# Recognition of a STAS/SEC14 domain protein by a minibinder

The target was a STAS/SEC14 domain-containing protein from Cytophagales, and the sequence used may represent a single domain of it.

Target sequence: MEAPALADVIFANGAAALSTDGSAYLRLTWLSGPRRFEDFRTVLNVLLQACRRQGTGKVLVDQRHMSTLTPAEEHWIANDWLPRSVVQGNYRYAAILPPTDAEALACMKALNWPPVPEAPYFATFSDESSALSWLRRQIPVASHHLA

Starting minibinder, 94 residues: MSKKTEKELEKIVKKFYPDASYDVQQVGDLINASIFVDEDDFEESTSEKKLKKIEKEAQKFANKQTSKKVAIIIALNPDTGDIVDFKNIRLKKK

Folding the sequences together gives this model.
């Protein structure tokens, strides 16, 4: 496995590694193989809080080694995590490097996320340079949850 | 090799947070320790004085790793919810 860049590593478990390259964006790198549902939820909840602190709303999501989501994972993201990530985390832009495994890629393409207010903009890229260029061009959108 | 390294980090965590839940995992060339505290303990657990103490020990551990990166997080994990806050231990590059 290629190590994350020498930027700060925030958190890692059996599901994924989360790092930052300063103040520009967060990097979430999904790992291969089976993972515990607890590890899946934990890394995403840490991502939510890290995104809230950073404030850019920009995440590079590296799924190139990621196995297919389980039904429990899909349900939890759609009904719990994704709404909270937008409202609480100011999650706005996800540049996705999709799975290299054909079955996993097909499953990710078939996902239908329910609409959430101010849902993130998801964009898929074949290479990291294009994904990062796209993220740099995005302008953060203020959250509705501000009093 | 990885099991011994995880145990060394676990001992550091236990020294500073003996009563907290924790999870130590190695993920490729990363070693992560997560320390889980509740709302009553979070402010004390992340006080500047306590962070400076564990940072000193954690930095010594990190400097001994030739190929591994180290991450330590203290996470607020209330009984009734998911992680709602966290603090990283700041480790400098060699």
């Amino acid at each position: 496995m290629e190590a994350p860049a020498l930027a700060d590593v925030i958190f890692a478990n059996g599901a994924a590694a989360l790092s930052t390259d300063g103040s520009a964006y967060l990097r979430l790198t999904w790992l291969s193989g089976p993972r515990r549902f607890e590890d899946f939820r934990t890394v995403l909840n840490v991502l939510l809080q890290a995104c809230r602190r950073q404030g850019t709303g920009k995440v590079l999501v590296d799924q190139r080694h990621m196995s297919t989501l389980t039904p429990a994972e899909e349900h939890w993201i759609a009904n719990d995590w994704l709404p909270r990530s937008v409202v609480q985390g100011n999650y706005r832009y996800a540049a996705i490097l999709p799975p290299t495994d054909a079955e996993a890629l097909a499953c990710m393409k078939a996902l239908n996320w329910p609409p959430v207010p101010e849902a993130p903009y998801f964009a898929t890229f074949s290479d990291e340079s294009s994904a990062l260029s796209w993220l740099r061009r995005q302008i953060p959108v203020a959250s509705h949850h501000l009093a | 090799m990885s099991k011994k390294t995880e145990k060394e980090l676990e001992k550091i965590v236990k020294k500073f947070y003996p009563d907290a839940s924790y999870d130590v995992q190695q993920v490729g060339d990363l070693i992560n320790a997560s320390i889980f505290v509740d709302e009553d303990d979070f402010e004390e657990s992340t006080s500047e004085k306590k962070l400076k103490k564990i940072e000193k020990e954690a930095q010594k551990f990190a400097n001994k790793q030739t190929s591994k990166k180290v991450a330590i997080i203290i996470a607020l994990n209330p009984d009734t919810g998911d992680i709602v806050d966290f603090k990283n231990i700041r480790l400098k590059k060699k």

The site on the target combined a stretch of strand, D8 to N13, with a helical face formed by D39, T42, N45, V46, Q49, A50, R52 and R53. The loop residues A7, G14, L31 and R36 completed it. The surface thus offered exposed backbone, nonpolar side chains and charges of either sign.

All structures were generated by a model, and all effects on binding were predicted from those modelled interfaces rather than measured. Each mutant was made from, and compared with, the best design up to that point, called the baseline.

## 1. V13->L

The mutation V13->L, in the binder's first helix, caused a large fall in predicted affinity. V13 had made no persistent contact with the target, and the mutant could not be placed on the target with confidence. No lost contact explained the result, although the longer leucine may have disturbed the binder's own packing. The starting design remained the baseline.

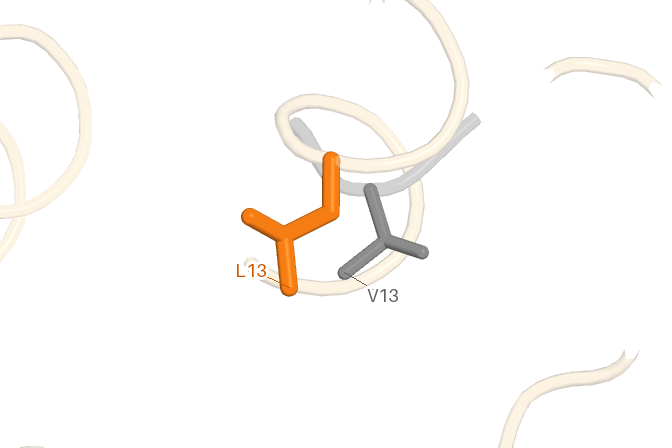
V13->L with the mutant laid onto the earlier design's pose, the old side chain in gray and the new in orange; target residues, blue in these close-ups, are too distant to appear. Only one of the repeated predictions is pictured each time, with dashes for its possible hydrogen bonds; the description keeps to bonds found in a majority of the models.

## 2. A62->L

With A62->L, in the binder's third helix, predicted affinity rose sharply. Neither alanine nor leucine engaged the target, and a hydrogen bond from binder N88 to the backbone of target I10 was lost, so the contacts did not account for the gain. One possibility is that leucine filled space within the binder and steadied the fold supporting its strands. This mutant became the baseline.

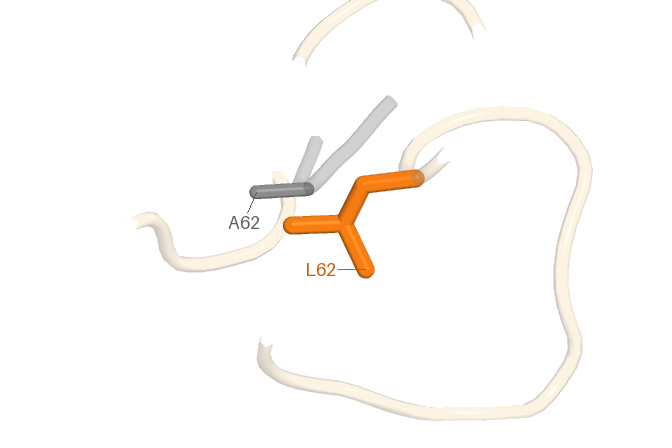
A62->L, with no target residue near enough to be drawn.

## 3. K69->L

K69->L, in the binder's third strand, was predicted to be beneficial. In the baseline the lysine only grazed target L6, and the leucine formed no lasting contact. Removing a flexible, charged side chain may have suited the strand or the edge of the interface, but no new interaction showed why. The mutation was carried forward alongside A62->L.

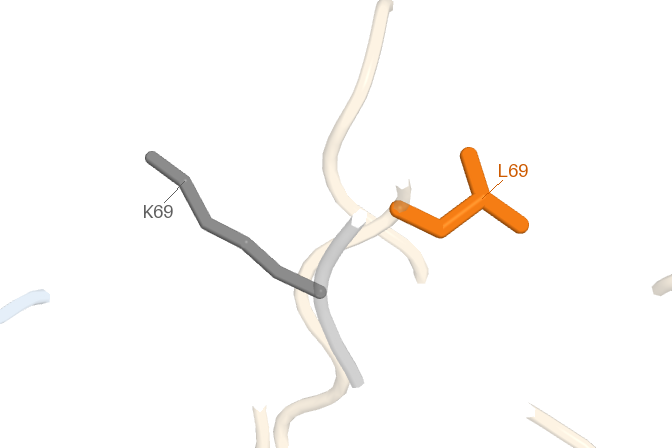
K69->L with the old binder laid onto the new pose; no target residue is close enough to appear.

## 4. I83->L and D85->Y

Together, I83->L in a binder loop and D85->Y in the fourth strand were predicted to be strongly deleterious. I83 had rested against target N45, whereas L83 lay against V46 and Q49 and made a backbone hydrogen bond to Q49. D85 had been in marginal contact with target Q49 and R53, and the tyrosine found no consistent partner.

Next door, binder F86 lost its packing against target Q49 and A50. A less well seated aromatic ring, or the removal of a negative charge near R53, could have contributed, but the effects of the two mutations could not be separated. Neither was kept.

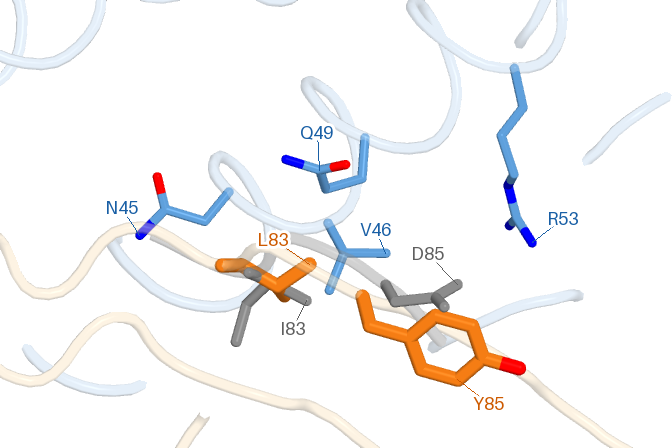
I83->L and D85->Y beside target N45, V46, Q49 and R53.

## 5. Q25->K

Predicted affinity fell steeply with Q25->K, in the binder's first strand. The glutamine had lain against target N13 while hydrogen bonding to the G14 backbone and to D39. Lysine kept none of these interactions and brought its positive charge close to target R36.

Although the acidic D39 might seem to invite a lysine, no salt bridge formed. The neutral amide, able both to donate and to accept hydrogen bonds, apparently suited this patch of mixed charge better. Q25 was retained.

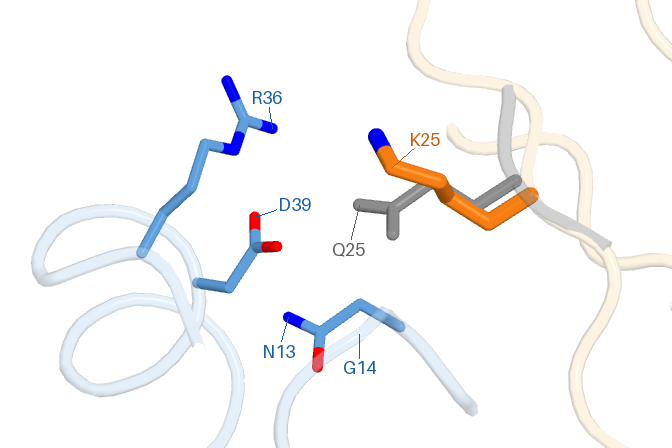
Q25->K with target N13, G14, R36 and D39.

## 6. I72->F

I72->F, in the binder's third strand, was predicted to be highly deleterious. The isoleucine had only brushed target I10, and the larger phenylalanine made no stable contact with the target. So little direct contact was lost that the cause may have been poor accommodation of the rigid ring in the binder's sheet. The baseline was unchanged.

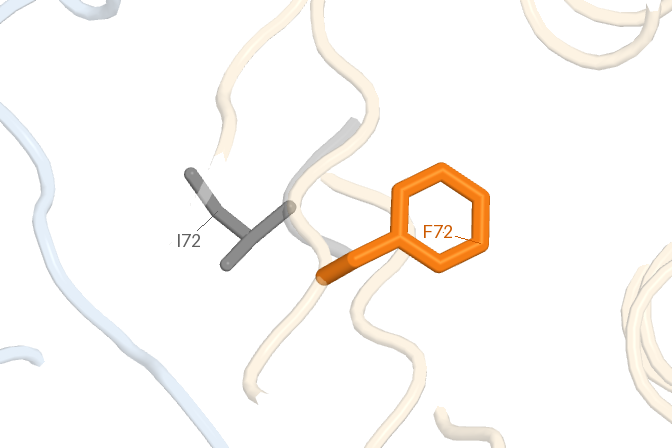
I72->F with the old binder laid onto the new pose; no target residue lies within drawing range.

## 7. V84->W

The mutant carrying V84->W, in the binder's fourth strand, had much lower predicted affinity. Valine had made glancing contact with target Q49 and R52, which tryptophan did not maintain. Binder I72 gained packing against target I10, but binder I83 came away from target N45 and binder F86 from target V46. The bulky indole probably unsettled its neighbours on the target's helical face. The mutation was discarded.

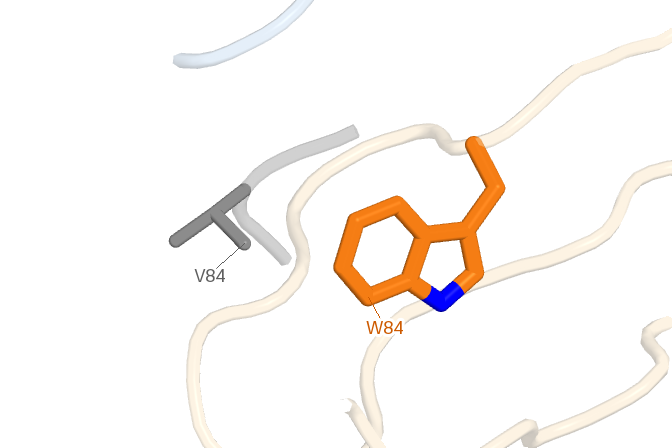
V84->W with the old binder laid onto the new pose; no target residue is near enough to be shown.

## 8. Q25->Y

Q25->Y returned to the binder's first strand and lowered predicted affinity markedly. Tyrosine lay against target N13 and G14, but the glutamine's hydrogen bonds to the G14 backbone and D39 disappeared. Binder V27 also lost contact with target N13.

Lysine and tyrosine differ greatly in chemistry, yet each gave up the same hydrogen bonds, which suggested that the reach and geometry of the amide mattered here. Glutamine again stayed.

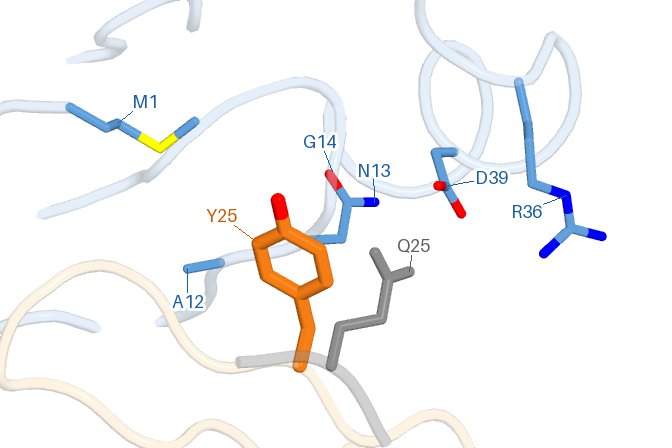
Q25->Y among target M1, A12, N13, G14, R36 and D39.

## 9. I74->W

For I74->W, in the binder's third strand, the predicted effect was severely deleterious. Isoleucine had been in light contact with target F11, and with tryptophan the model gave no reliable arrangement of the complex. The indole may have been too large for the available space, though the uncertain structure could not establish this. I74 was kept.

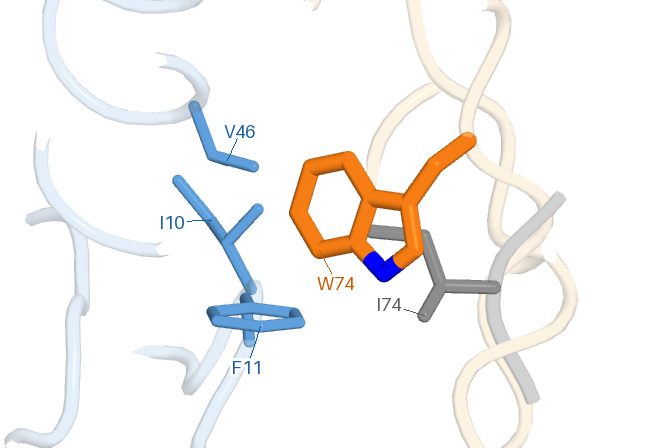
I74->W with the mutant laid onto the earlier design's pose, near target I10, F11 and V46.

## 10. L30->F and F86->N

Combining L30->F in the binder's second strand with F86->N in its fourth produced a large drop in predicted affinity. Position 30 contacted target V9 as either leucine or phenylalanine. F86, however, had nestled among target I10, V46, Q49, A50 and R53, with a backbone hydrogen bond to R53. Asparagine only skimmed Q49 and R53, and the binder moved on the target.

A small polar side chain is a poor substitute for a ring that covers nonpolar surface between strand and helix. That loss was a plausible cause, but neither mutation was tested alone. The baseline stood.

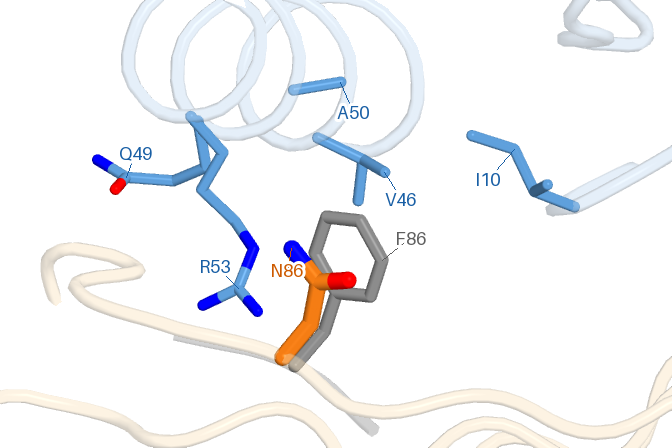
F86->N with target I10, V46, Q49, A50 and R53.

## 11. N77->D and G81->L

The paired binder loop mutations N77->D and G81->L raised predicted affinity. Position 77 had no regular contact with the target before or after. G81 had made a backbone hydrogen bond to target N45, which L81 did not preserve. Elsewhere, binder K93 gained a salt bridge with target D8, and binder L30 lost its packing against target V9.

Since neither new side chain engaged the target, the benefit was probably indirect, perhaps arising from an altered loop shape. It could not be assigned to either mutation, and both entered the baseline.

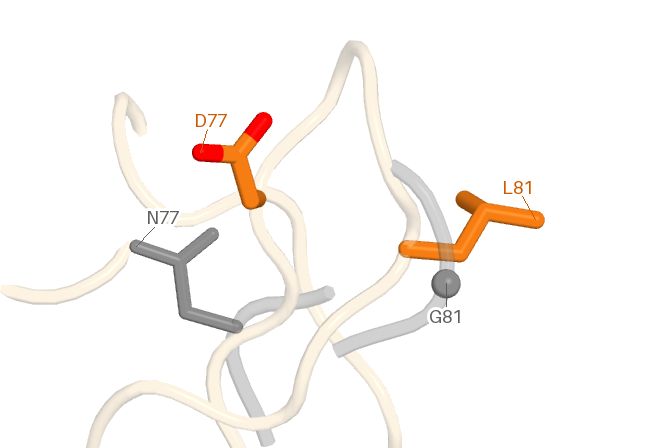
G81->L and N77->D with the old binder laid onto the new pose; no target residue is close enough to be drawn.

## 12. I72->V

I72->V, in the binder's third strand, was predicted to be neutral. In the current baseline I72 lay against target F11, and valine preserved that contact, while binder V70 gained packing against target I10. Taken with the earlier phenylalanine mutant, this suggested that the position accepted compact, beta-branched side chains more readily than an aromatic ring. With no clear advantage to valine, isoleucine remained.

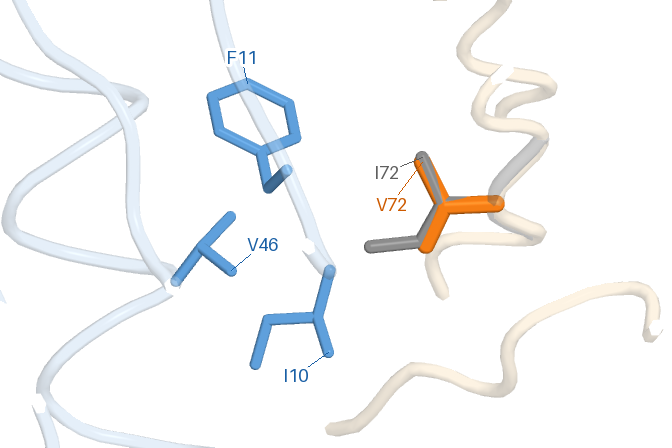
I72->V beside target I10, F11 and V46.

## 13. N32->L

With N32->L, in the binder's second strand, predicted affinity fell substantially. Asparagine had contacted target F11 and A12 and hydrogen bonded to the A12 backbone. Leucine, of similar size but nonpolar, kept the packing and lost the bond.

Other contacts were rearranged. Binder L30 met target L6 and V9, binder E44 formed a salt bridge with target R53, and binder D23 moved away from the like charge of target D39. Meanwhile, binder V70 lost target V9 and binder F86 lost target V46. The gains apparently could not compensate, and the mutant was set aside.

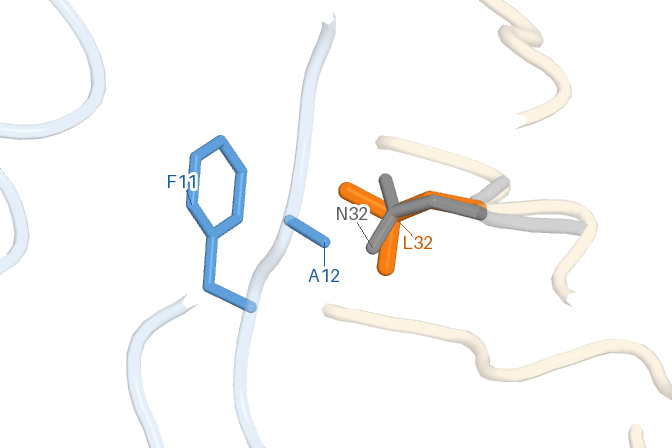
N32->L with target F11 and A12.

## 14. K93->M

Predicted affinity was essentially unchanged by K93->M, in the loop at the binder's C-terminus. Methionine abolished the salt bridge with target D8 and made no sustained contact of its own, while binder V84 gained a backbone hydrogen bond to target R52. The ion pair seemed dispensable, as peripheral ones often are when water competes for the charges. The baseline kept K93.

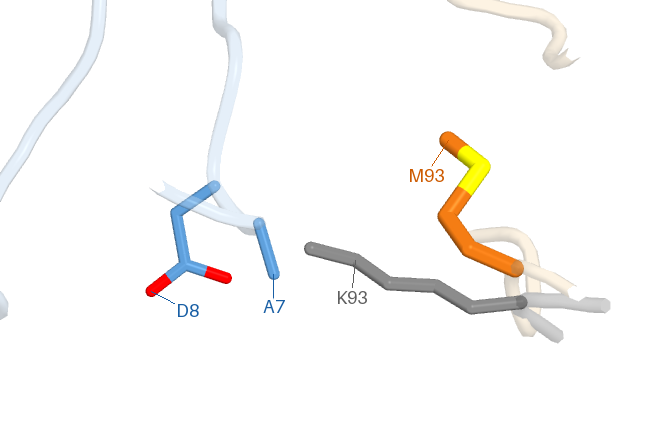
K93->M near target A7 and D8.

## 15. N32->V

N32->V, in the binder's second strand, was predicted to be strongly deleterious. Like leucine, valine contacted target F11 and A12 without the hydrogen bond to the A12 backbone. The binder settled in a different position, gaining a salt bridge from its D23 to target R36 and packing from its F36 and L69 to target T42 and L6, respectively. Binder V70 and I72 lost target V9 and F11, and binder N88 lost its hydrogen bond to the target I10 backbone.

The two nonpolar replacements together implied that the asparagine's hydrogen bond helped align the binder with the target strand. N32 was retained.

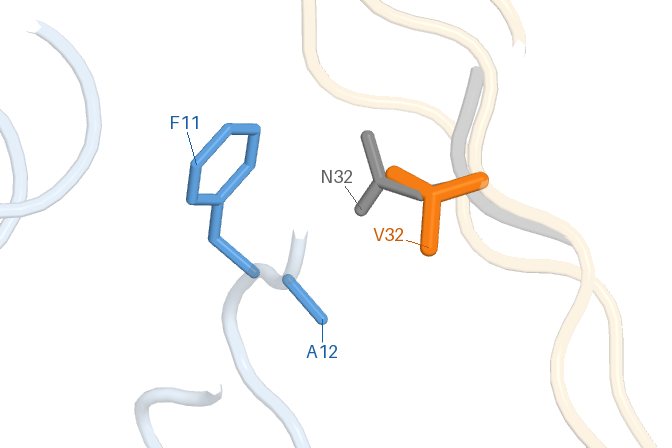
N32->V with target F11 and A12.

## 16. N88->R

The predicted effect of N88->R, in the binder's fourth strand, was neutral. Asparagine had lain against target I10 and hydrogen bonded to its backbone. Arginine kept the packing, bonded instead to the target V9 backbone and formed a salt bridge with target D8, while binder K93 lost its own bridge to D8. The new interactions appeared to replace old ones rather than add to them, and the baseline did not change.

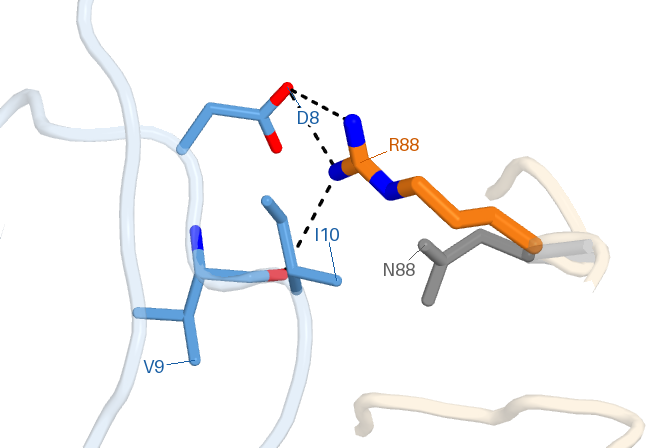
N88->R alongside target D8, V9 and I10.

## The resulting design

The best design was the mutant from section 11, carrying A62->L, K69->L, N77->D and G81->L. Its predicted affinity was far higher than that of the starting design, and its interface was modelled with confidence.

Final sequence: MSKKTEKELEKIVKKFYPDASYDVQQVGDLINASIFVDEDDFEESTSEKKLKKIEKEAQKFLNKQTSKLVAIIIALDPDTLDIVDFKNIRLKKK

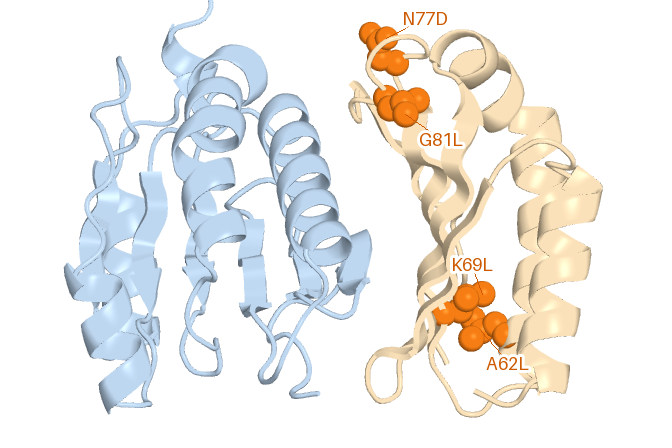
The whole final complex, with the target in pale blue, the binder in pale orange and the side chains that differ from the start as orange spheres.

## What the predictions favored

The predictions favored precisely placed amides on the binder: Q25 for the target's G14 backbone and D39, and N32 for its A12 backbone. They also pointed to a large nonpolar side chain at binder position 86, between target I10 and the helix bearing V46 and A50, although F86 was never changed alone. Compact aliphatic residues completed the modelled interface, with binder V27 on target A12 and N13, V70 on V9, isoleucine or valine at 72 on F11, and I83 on T42 and N45.

Binder D85 paired with target R53, but its contribution was not isolated. Near target D8, the binder tolerated asparagine or arginine at 88 and lysine or methionine at 93, and neither making nor breaking a salt bridge there clearly changed predicted affinity.

The predictions argued against lysine or tyrosine at binder position 25, nonpolar residues at 32, bulky aromatics at 72, 74 and 84, and leucine at 13. Every retained mutation introduced a side chain without lasting target contact. The favored approach was therefore to preserve the amides and close packing at the interface, and to seek gains in the parts of the binder that support them.